# Minibinder substitutions at the surface of a DUF6429 protein

The binder covers a largely hydrophobic helical face of a DUF6429 domain-containing protein from Bacillota, together with adjoining strands and loops bearing aromatic and charged side chains. All structures and binding effects are computational predictions, with no experimental measurement behind them.

Target sequence: MSNNMTVEQAIKELTLLLLYLTSWEEDEPFGKFHRSWKGYDFDVLNELTDENLITGSHKAKSVYLTEQGVEKAKELVEKYLGRNK

Starting binder: QLEKYKELKKKLSEEELIKAILKDLKKLAIKAQIVEGKKYAAEVGMSEKEYRKQAKKMDKVFDELLN

Predicted starting complex, target first:
Amino acid sequence: MSNNMTVEQAIKELTLLLLYLTSWEEDEPFGKFHRSWKGYDFDVLNELTDENLITGSHKAKSVYLTEQGVEKAKELVEKYLGRNK
Amino acid sequence: QLEKYKELKKKLSEEELIKAILKDLKKLAIKAQIVEGKKYAAEVGMSEKEYRKQAKKMDKVFDELLN
Repeated sequence: MSNNMTVEQAIKELTLLLLYLTSWEEDEPFGKFHRSWKGYDFDVLNELTDENLITGSHKAKSVYLTEQGVEKAKELVEKYLGRNK
Repeated sequence: QLEKYKELKKKLSEEELIKAILKDLKKLAIKAQIVEGKKYAAEVGMSEKEYRKQAKKMDKVFDELLN
């Protein structure tokens, strides 16, 4: 059932959504990247990293969203905020 | 905190649970902005003005999600 989301999944989705919505863009030779401050539960951030949605070293104070992470976050914008923002 | 949300899920609607989680995530994001963002903004090429714009963006995001 699509509306029986676990608490764990909700936290993970909302964390990725927030990383995206509060991100800033950095211009790099290979294109623009979305970067965001850490501060969320590191176990959740590790899960997002394992899913290839964010990247960065464990010691960094920020993360980058991957292309897959940005694509997923845009879906989450629709899910949690409704009409495309 | 995971067990807190599992108990709340039994009592709250999905929307109410999402807002409870967002309120806790807001606290973490604000702490990160104050502790990490101010301290390390220059290291990521962010001016004071850009940092302040980012702080306002965060406030707007949470207003939108919680209201």

The 67-residue binder has three helices. The first covers target Val7, Glu8 and Ile11, the second runs from target Leu14 to Trp37 and Lys61, and the third lies along target Leu18, Leu21 and Thr22. Each round modifies the working design, the best so far, and is compared with it.

## Round 1

Glu14Arg with Leu25Met leaves the ranking about level, and neither is kept. In the second helix, Met25 retains leucine's contacts with target Leu14 and Leu18 and adds Thr15 and Tyr40. Binder Arg14, however, places a positive charge near target Lys79, possibly offsetting any benefit.

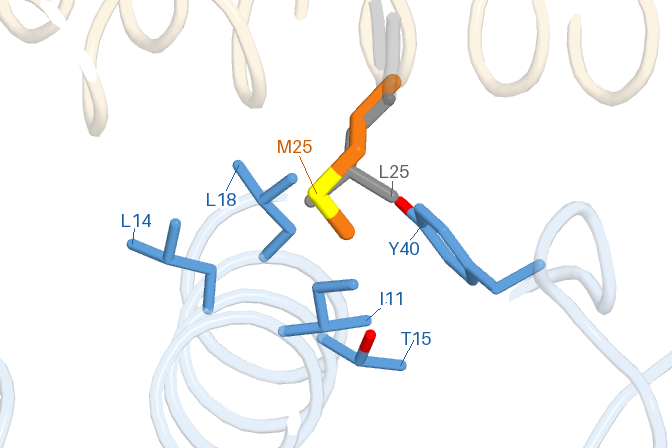
Leu25Met near target Leu14, Thr15, Leu18 and Tyr40, with the old side chain gray, the new one orange and target residues blue. The close-ups each come from a single predicted structure, whose polar contacts are dashed; a bond that most other predictions lack is treated as absent in the text.

## Round 2

With Ile21Val, Phe62Glu and Leu65Met, the design ranks far worse and cannot be placed reliably. The original side chains cover target Ile11, Leu14, Leu18 and Leu81. A carboxylate facing target Leu18 is a plausible liability, although its effect is not isolated.

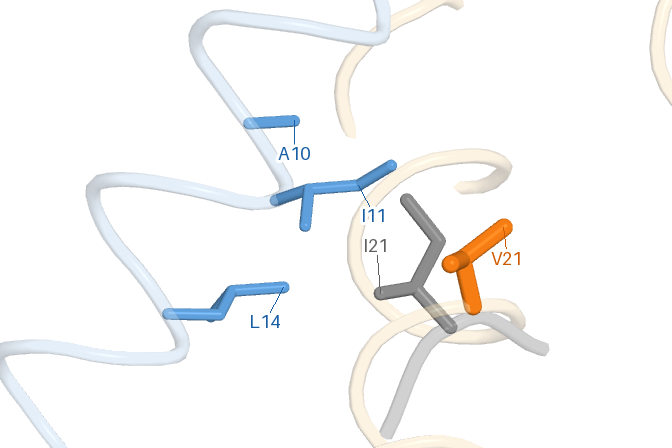
Ile21Val, overlaid on the earlier pose, beside target Ala10, Ile11 and Leu14.

## Round 3

Ala32Phe, Glu36Tyr and Tyr40Ala make the modelled interaction stronger, and all three enter the working design. Where binder Ala32 only grazes a target loop, Phe32 lies against Trp37, Lys38, Gly39 and Lys61. Binder positions 36 and 40 keep their partners, so the added ring at 32 is the likeliest contributor.

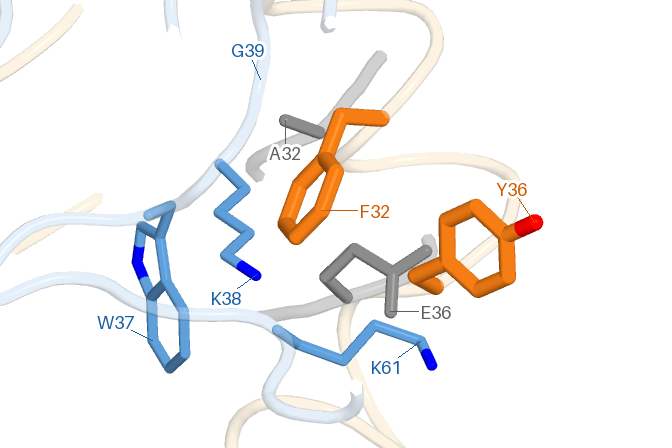
Ala32Phe and Glu36Tyr with target Trp37, Lys38, Gly39 and Lys61.

## Round 4

The combination of Ala40Asp, Gln54Leu and Met58Asp ranks far worse, yielding no dependable pose. The replaced residues contact target Trp37, Lys61, Trp24 and Thr22. Stripping water from two new carboxylates may be too costly here.

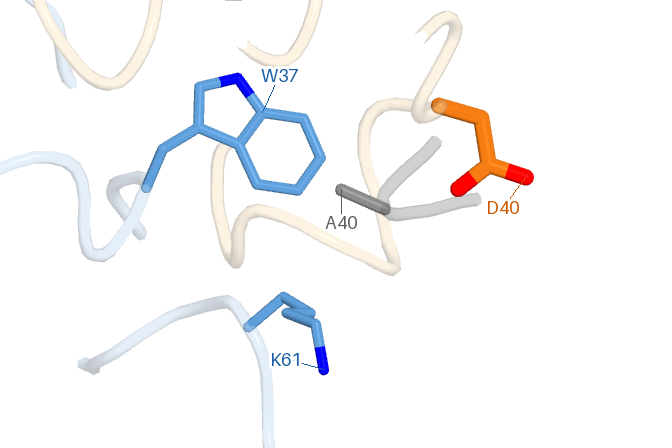
Ala40Asp, superimposed on the earlier pose, near target Trp37 and Lys61.

## Round 5

Phe32Val, Ala40Tyr and Arg52Lys weaken the modelled interaction. Of the phenyl ring's four partners, valine reaches only target Gly39, suggesting that it is too short. The binder's restored Tyr40 gains no partners over alanine, and position 52 makes no lasting contact.

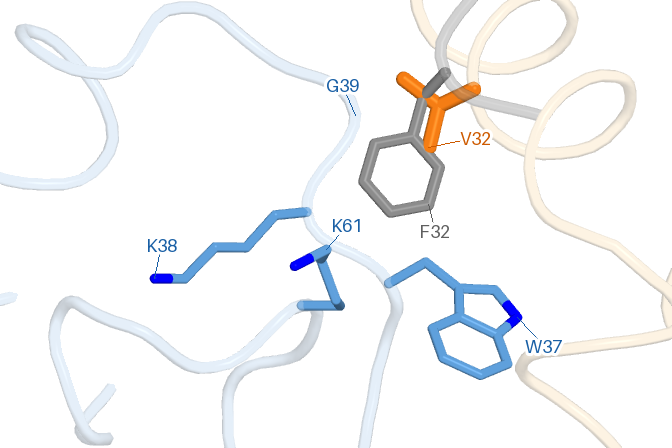
Phe32Val beside target Trp37, Lys38, Gly39 and Lys61.

## Round 6

Leu28Arg paired with Ala29His ranks worse. Arginine settles against target Gly39, Tyr40 and Asp41, which leucine only brushes. Histidine touches target Gly39 but gives up alanine's backbone hydrogen bond to it and its contact with target Tyr40, losses that may outweigh the new packing.

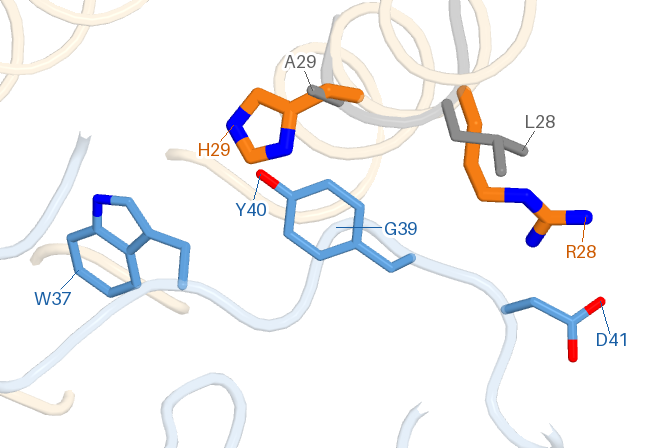
Leu28Arg and Ala29His along target Gly39, Tyr40 and Asp41.

## Round 7

After Phe32Ala, Ala40Tyr and Ala41Gly, the modelled interaction gets weaker. Alanine at 32 scarcely reaches target Trp37, Lys38 and Gly39, and new contacts from binder Tyr36 apparently do not compensate. Glycine may also destabilize the second helix.

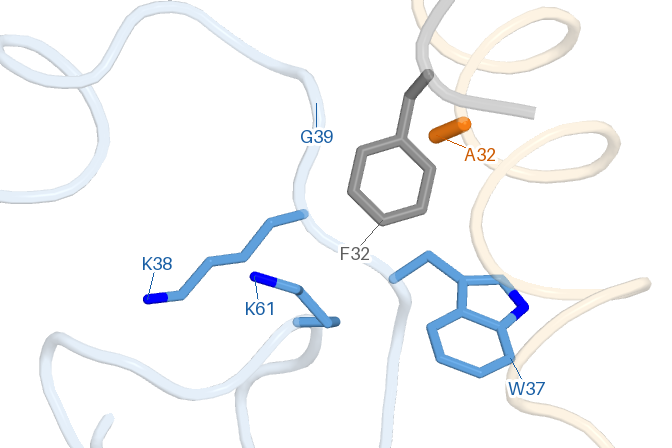
Phe32Ala facing target Trp37, Lys38, Gly39 and Lys61.

## Round 8

A variant carrying Leu28Gln, Phe32Ala and Tyr36Glu ranks worse. Glutamine hydrogen-bonds to the backbone of target Asp41, and glutamate forms a salt bridge with target Lys61. These polar gains seem insufficient to replace the ring at 32, where alanine contacts only target Gly39.

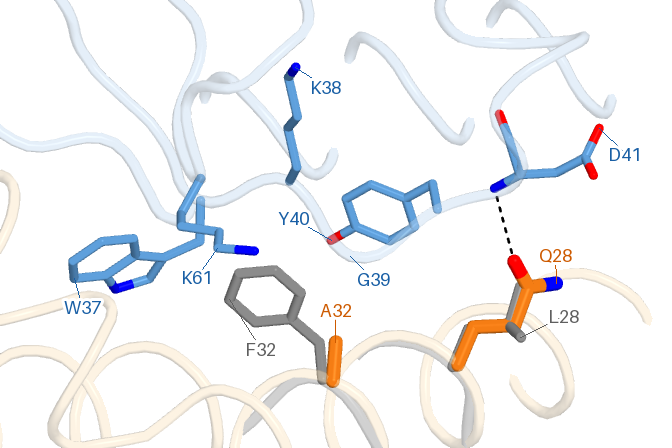
Phe32Ala and Leu28Gln with target Trp37 through Asp41 and Lys61.

## Round 9

Ala29Leu, Phe32Ile and Val61Ala rank far worse, with no reliable placement on the target. They alter residues that contact the target loop around Gly39 and its helical Leu21 and Thr22. Crowding at binder position 29 and lost packing at 32 and 61 are possible causes.

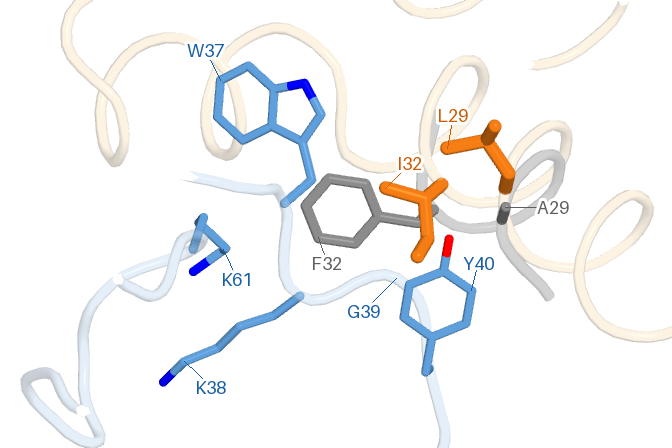
Phe32Ile and Ala29Leu, overlaid on the earlier pose, near target Trp37, Gly39 and Tyr40.

## Round 10

Ile18Phe, Ile21Val and Ala40Phe make the modelled interaction much weaker. Binder Phe18 keeps target Tyr80 but loses Leu14, while binder Phe40 keeps target Lys61 but loses Trp37, suggesting that the rings fit poorly. Valine retains isoleucine's partners, but the salt bridge from binder Lys6 to target Glu8 disappears.

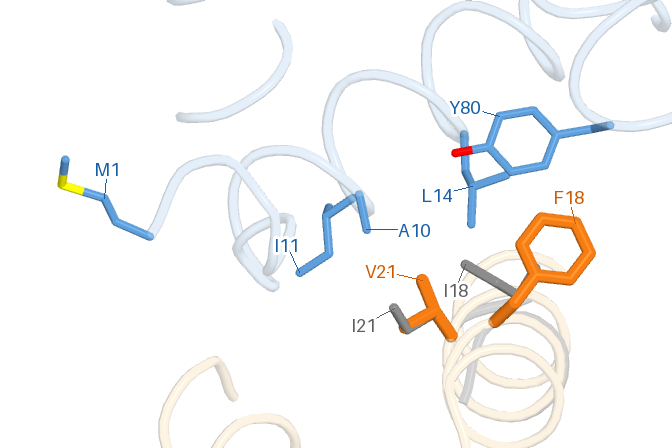
Ile18Phe and Ile21Val beside target Ile11, Leu14 and Tyr80.

## Round 11

With Leu22Glu and Phe32Glu, the design ranks far worse and its pose is uncertain. Both put charge where hydrophobic side chains meet the target, at Leu14 and around Trp37 respectively, probably disrupting two patches at once.

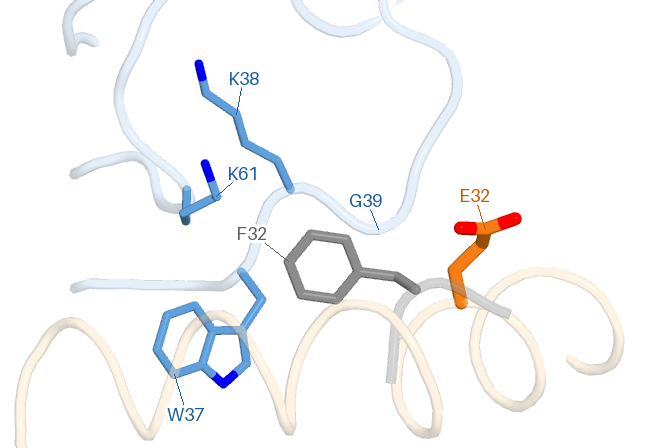
Phe32Glu with target Trp37, Lys38, Gly39 and Lys61.

## Round 12

Leu2Ala, Tyr36Phe and Leu65Phe together rank worse. Binder positions 2 and 36 still touch target Glu8 and Lys61, respectively, and Phe65 adds target Leu17 and Leu21 to leucine's partners. The contacts do not explain the decline.

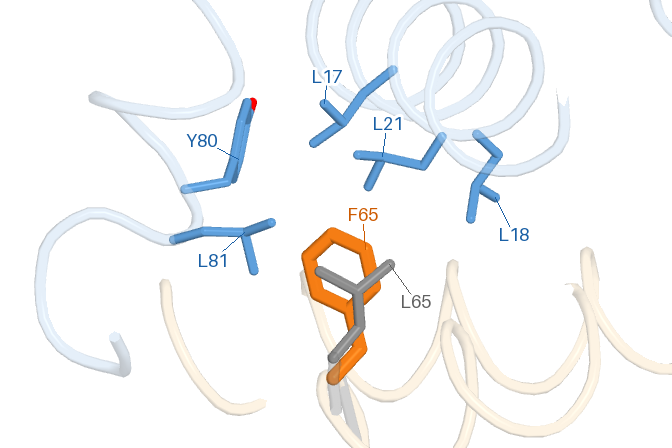
Leu65Phe among target Leu17, Leu18, Leu21 and Leu81.

## Round 13

Following Phe32Leu, Glu43Gly and Phe62Val, the modelled interaction becomes much weaker. Binder Leu32 reaches only target Gly39, Val62 hardly meets target Leu18, and glycine loses a marginal contact with target Lys61. Binder Ala40 also separates from target Trp37 and Lys61. Smaller aliphatic groups appear to be poor replacements for these rings.

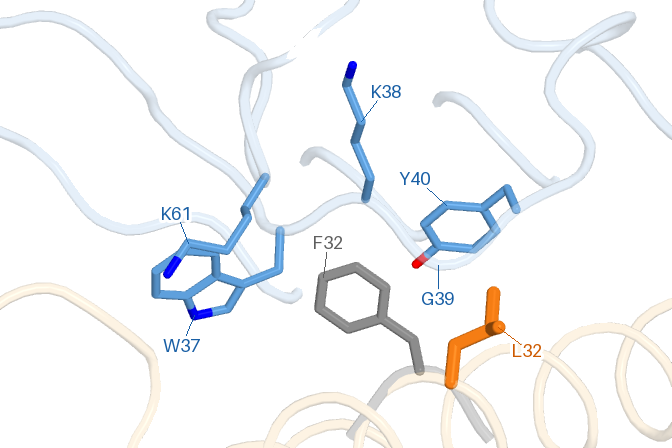
Phe32Leu near target Trp37, Gly39 and Lys61.

## Round 14

Leu25Met, Ala29His and Met58Asn rank better and are carried forward. Methionine adds target Thr15 to leucine's contacts with Leu14, Leu18 and Tyr40. Histidine keeps target Tyr40 and exchanges alanine's hydrogen bond with target Gly39 for one to the Lys38 backbone, while asparagine stays against target Thr22. Binder Met25 and His29 each appear earlier in variants that bring no gain, so their value may depend on the accompanying substitutions.

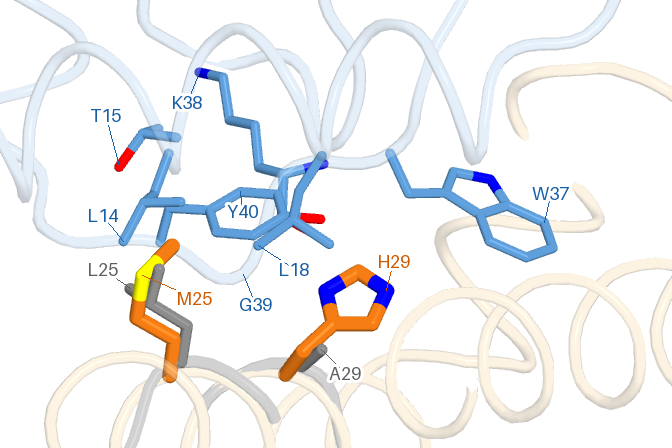
Leu25Met and Ala29His with target Leu14, Thr15, Leu18, Lys38 and Tyr40.

## Round 15

His29Ala, Ala40Asp and Asn58Asp weaken the modelled interaction sharply. Binder Asp40 gains a salt bridge to target Lys61, but binder Tyr36 loses its packing there and Glu43 its hydrogen bond. Histidine's bond to target Lys38 also goes. As in round 4, the two aspartates may be costly to bury.

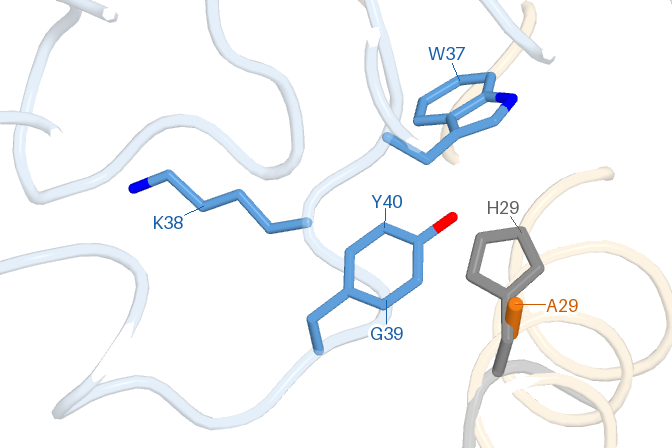
His29Ala beside target Trp37, Lys38, Gly39 and Tyr40.

## Round 16

The third-helix pair Asn58Leu and Val61Met ranks worse. Both positions keep their contacts in the target's Leu21 and Thr22 patch, but binder Gln54 loses its hydrogen bond to target Thr22, and binder Phe32 leaves target Trp37. The added bulk may shift neighbouring contacts.

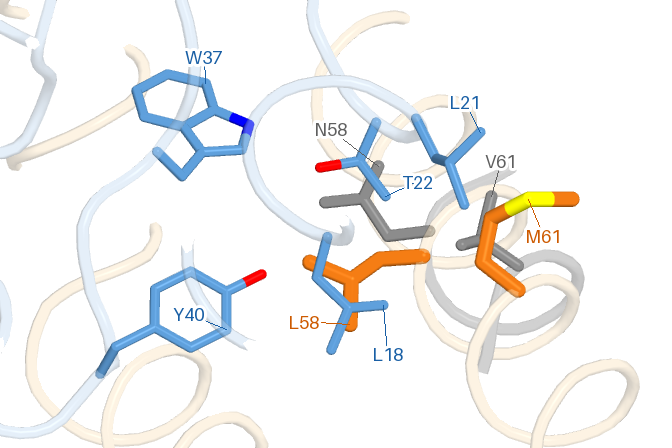
Val61Met and Asn58Leu near target Leu18, Leu21 and Thr22.

## Round 17

With Ile21Arg, Met46Arg and Asn58Asp, the modelled interaction gets weaker. Binder Arg21 forms a salt bridge with target Glu8 but abandons Leu14, and Arg46, in the binder's loop, loses target Trp37. Aspartate still touches target Thr22. The ion pair apparently fails to repay the lost hydrophobic packing.

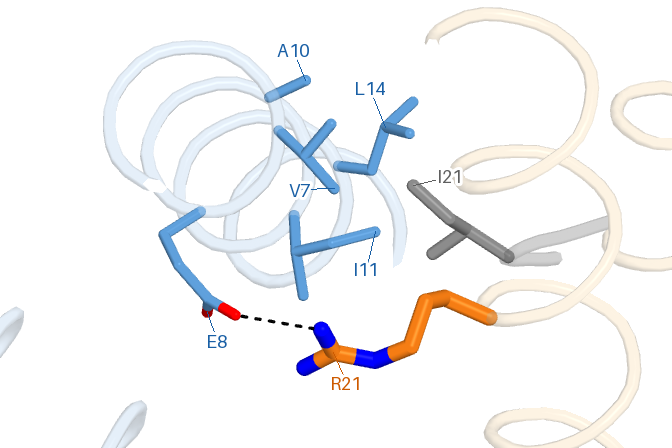
Ile21Arg with target Glu8, Ile11 and Leu14.

## Round 18

Gln54Asn and Leu66Ile rank better, and both join the working design. Glutamine lies against target Trp24 and Trp37 and bonds to the Thr22 backbone, whereas the shorter asparagine hydrogen-bonds to Trp37. Binder Phe62 gains target Tyr40, although binder His29 loses its bond to target Lys38. Position 66 makes no persistent contact, so Asn54 is the more probable contributor.

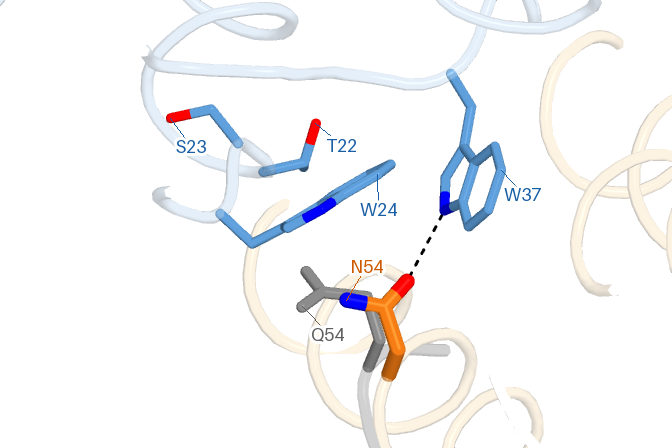
Gln54Asn beside target Thr22, Ser23, Trp24 and Trp37.

## Round 19

Lys6Gln, His29Tyr and Phe32Trp leave the ranking essentially unchanged and are not adopted. Tryptophan retains phenylalanine's partners and adds a hydrogen bond to the target Lys38 backbone, while tyrosine matches histidine's contacts. Glutamine touches target Val7 but forfeits the Glu8 salt bridge, so gains and losses may cancel.

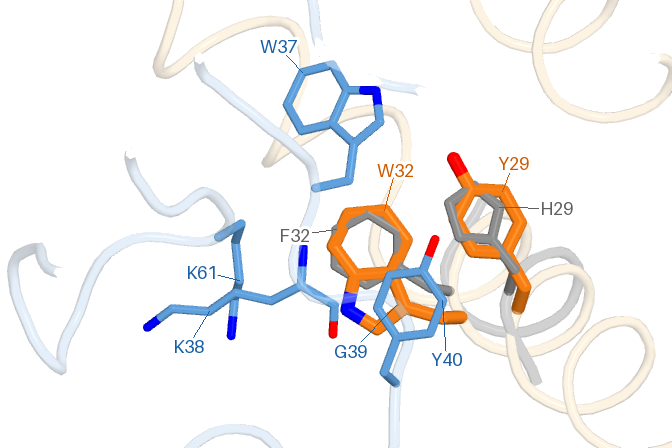
Phe32Trp and His29Tyr along target Trp37 through Tyr40 and Lys61.

## Final design and target preferences

The best design comes from round 18 and ranks far better than the start, with a confidently predicted interface. It carries Leu25Met, Ala29His, Ala32Phe, Glu36Tyr, Tyr40Ala, Gln54Asn, Met58Asn and Leu66Ile.

Final binder: QLEKYKELKKKLSEEELIKAILKDMKKLHIKFQIVYGKKAAAEVGMSEKEYRKNAKKNDKVFDELIN

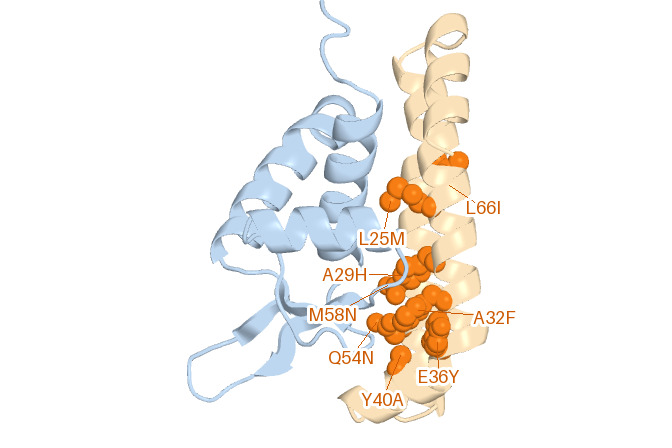
The final complex, with the target pale blue, the binder pale orange and side chains that differ from the start as orange spheres.

Because substitutions are tested in groups, preferences at single positions remain inferences. The predictions most consistently favor a large aromatic residue at binder position 32, against target Trp37, Lys38, Gly39 and Lys61. They also favor hydrophobic cover for the target's helices, supplied by binder Ile18, Ile21, Leu22 and Met25 around target Leu14, and by binder Val61, Phe62 and Leu65 along target Leu18 and Leu21. The preferred combination further places binder His29 on target Tyr40, Tyr36 and a small Ala40 by target Lys61, and neutral amides at 54 and 58 against target Trp37 and Thr22.

The predictions disfavor removing the rings at binder positions 32 and 62, or introducing charge at 21, 22, 32, 40, 58 or 62. Variants that gain a salt bridge while giving up established packing consistently rank worse.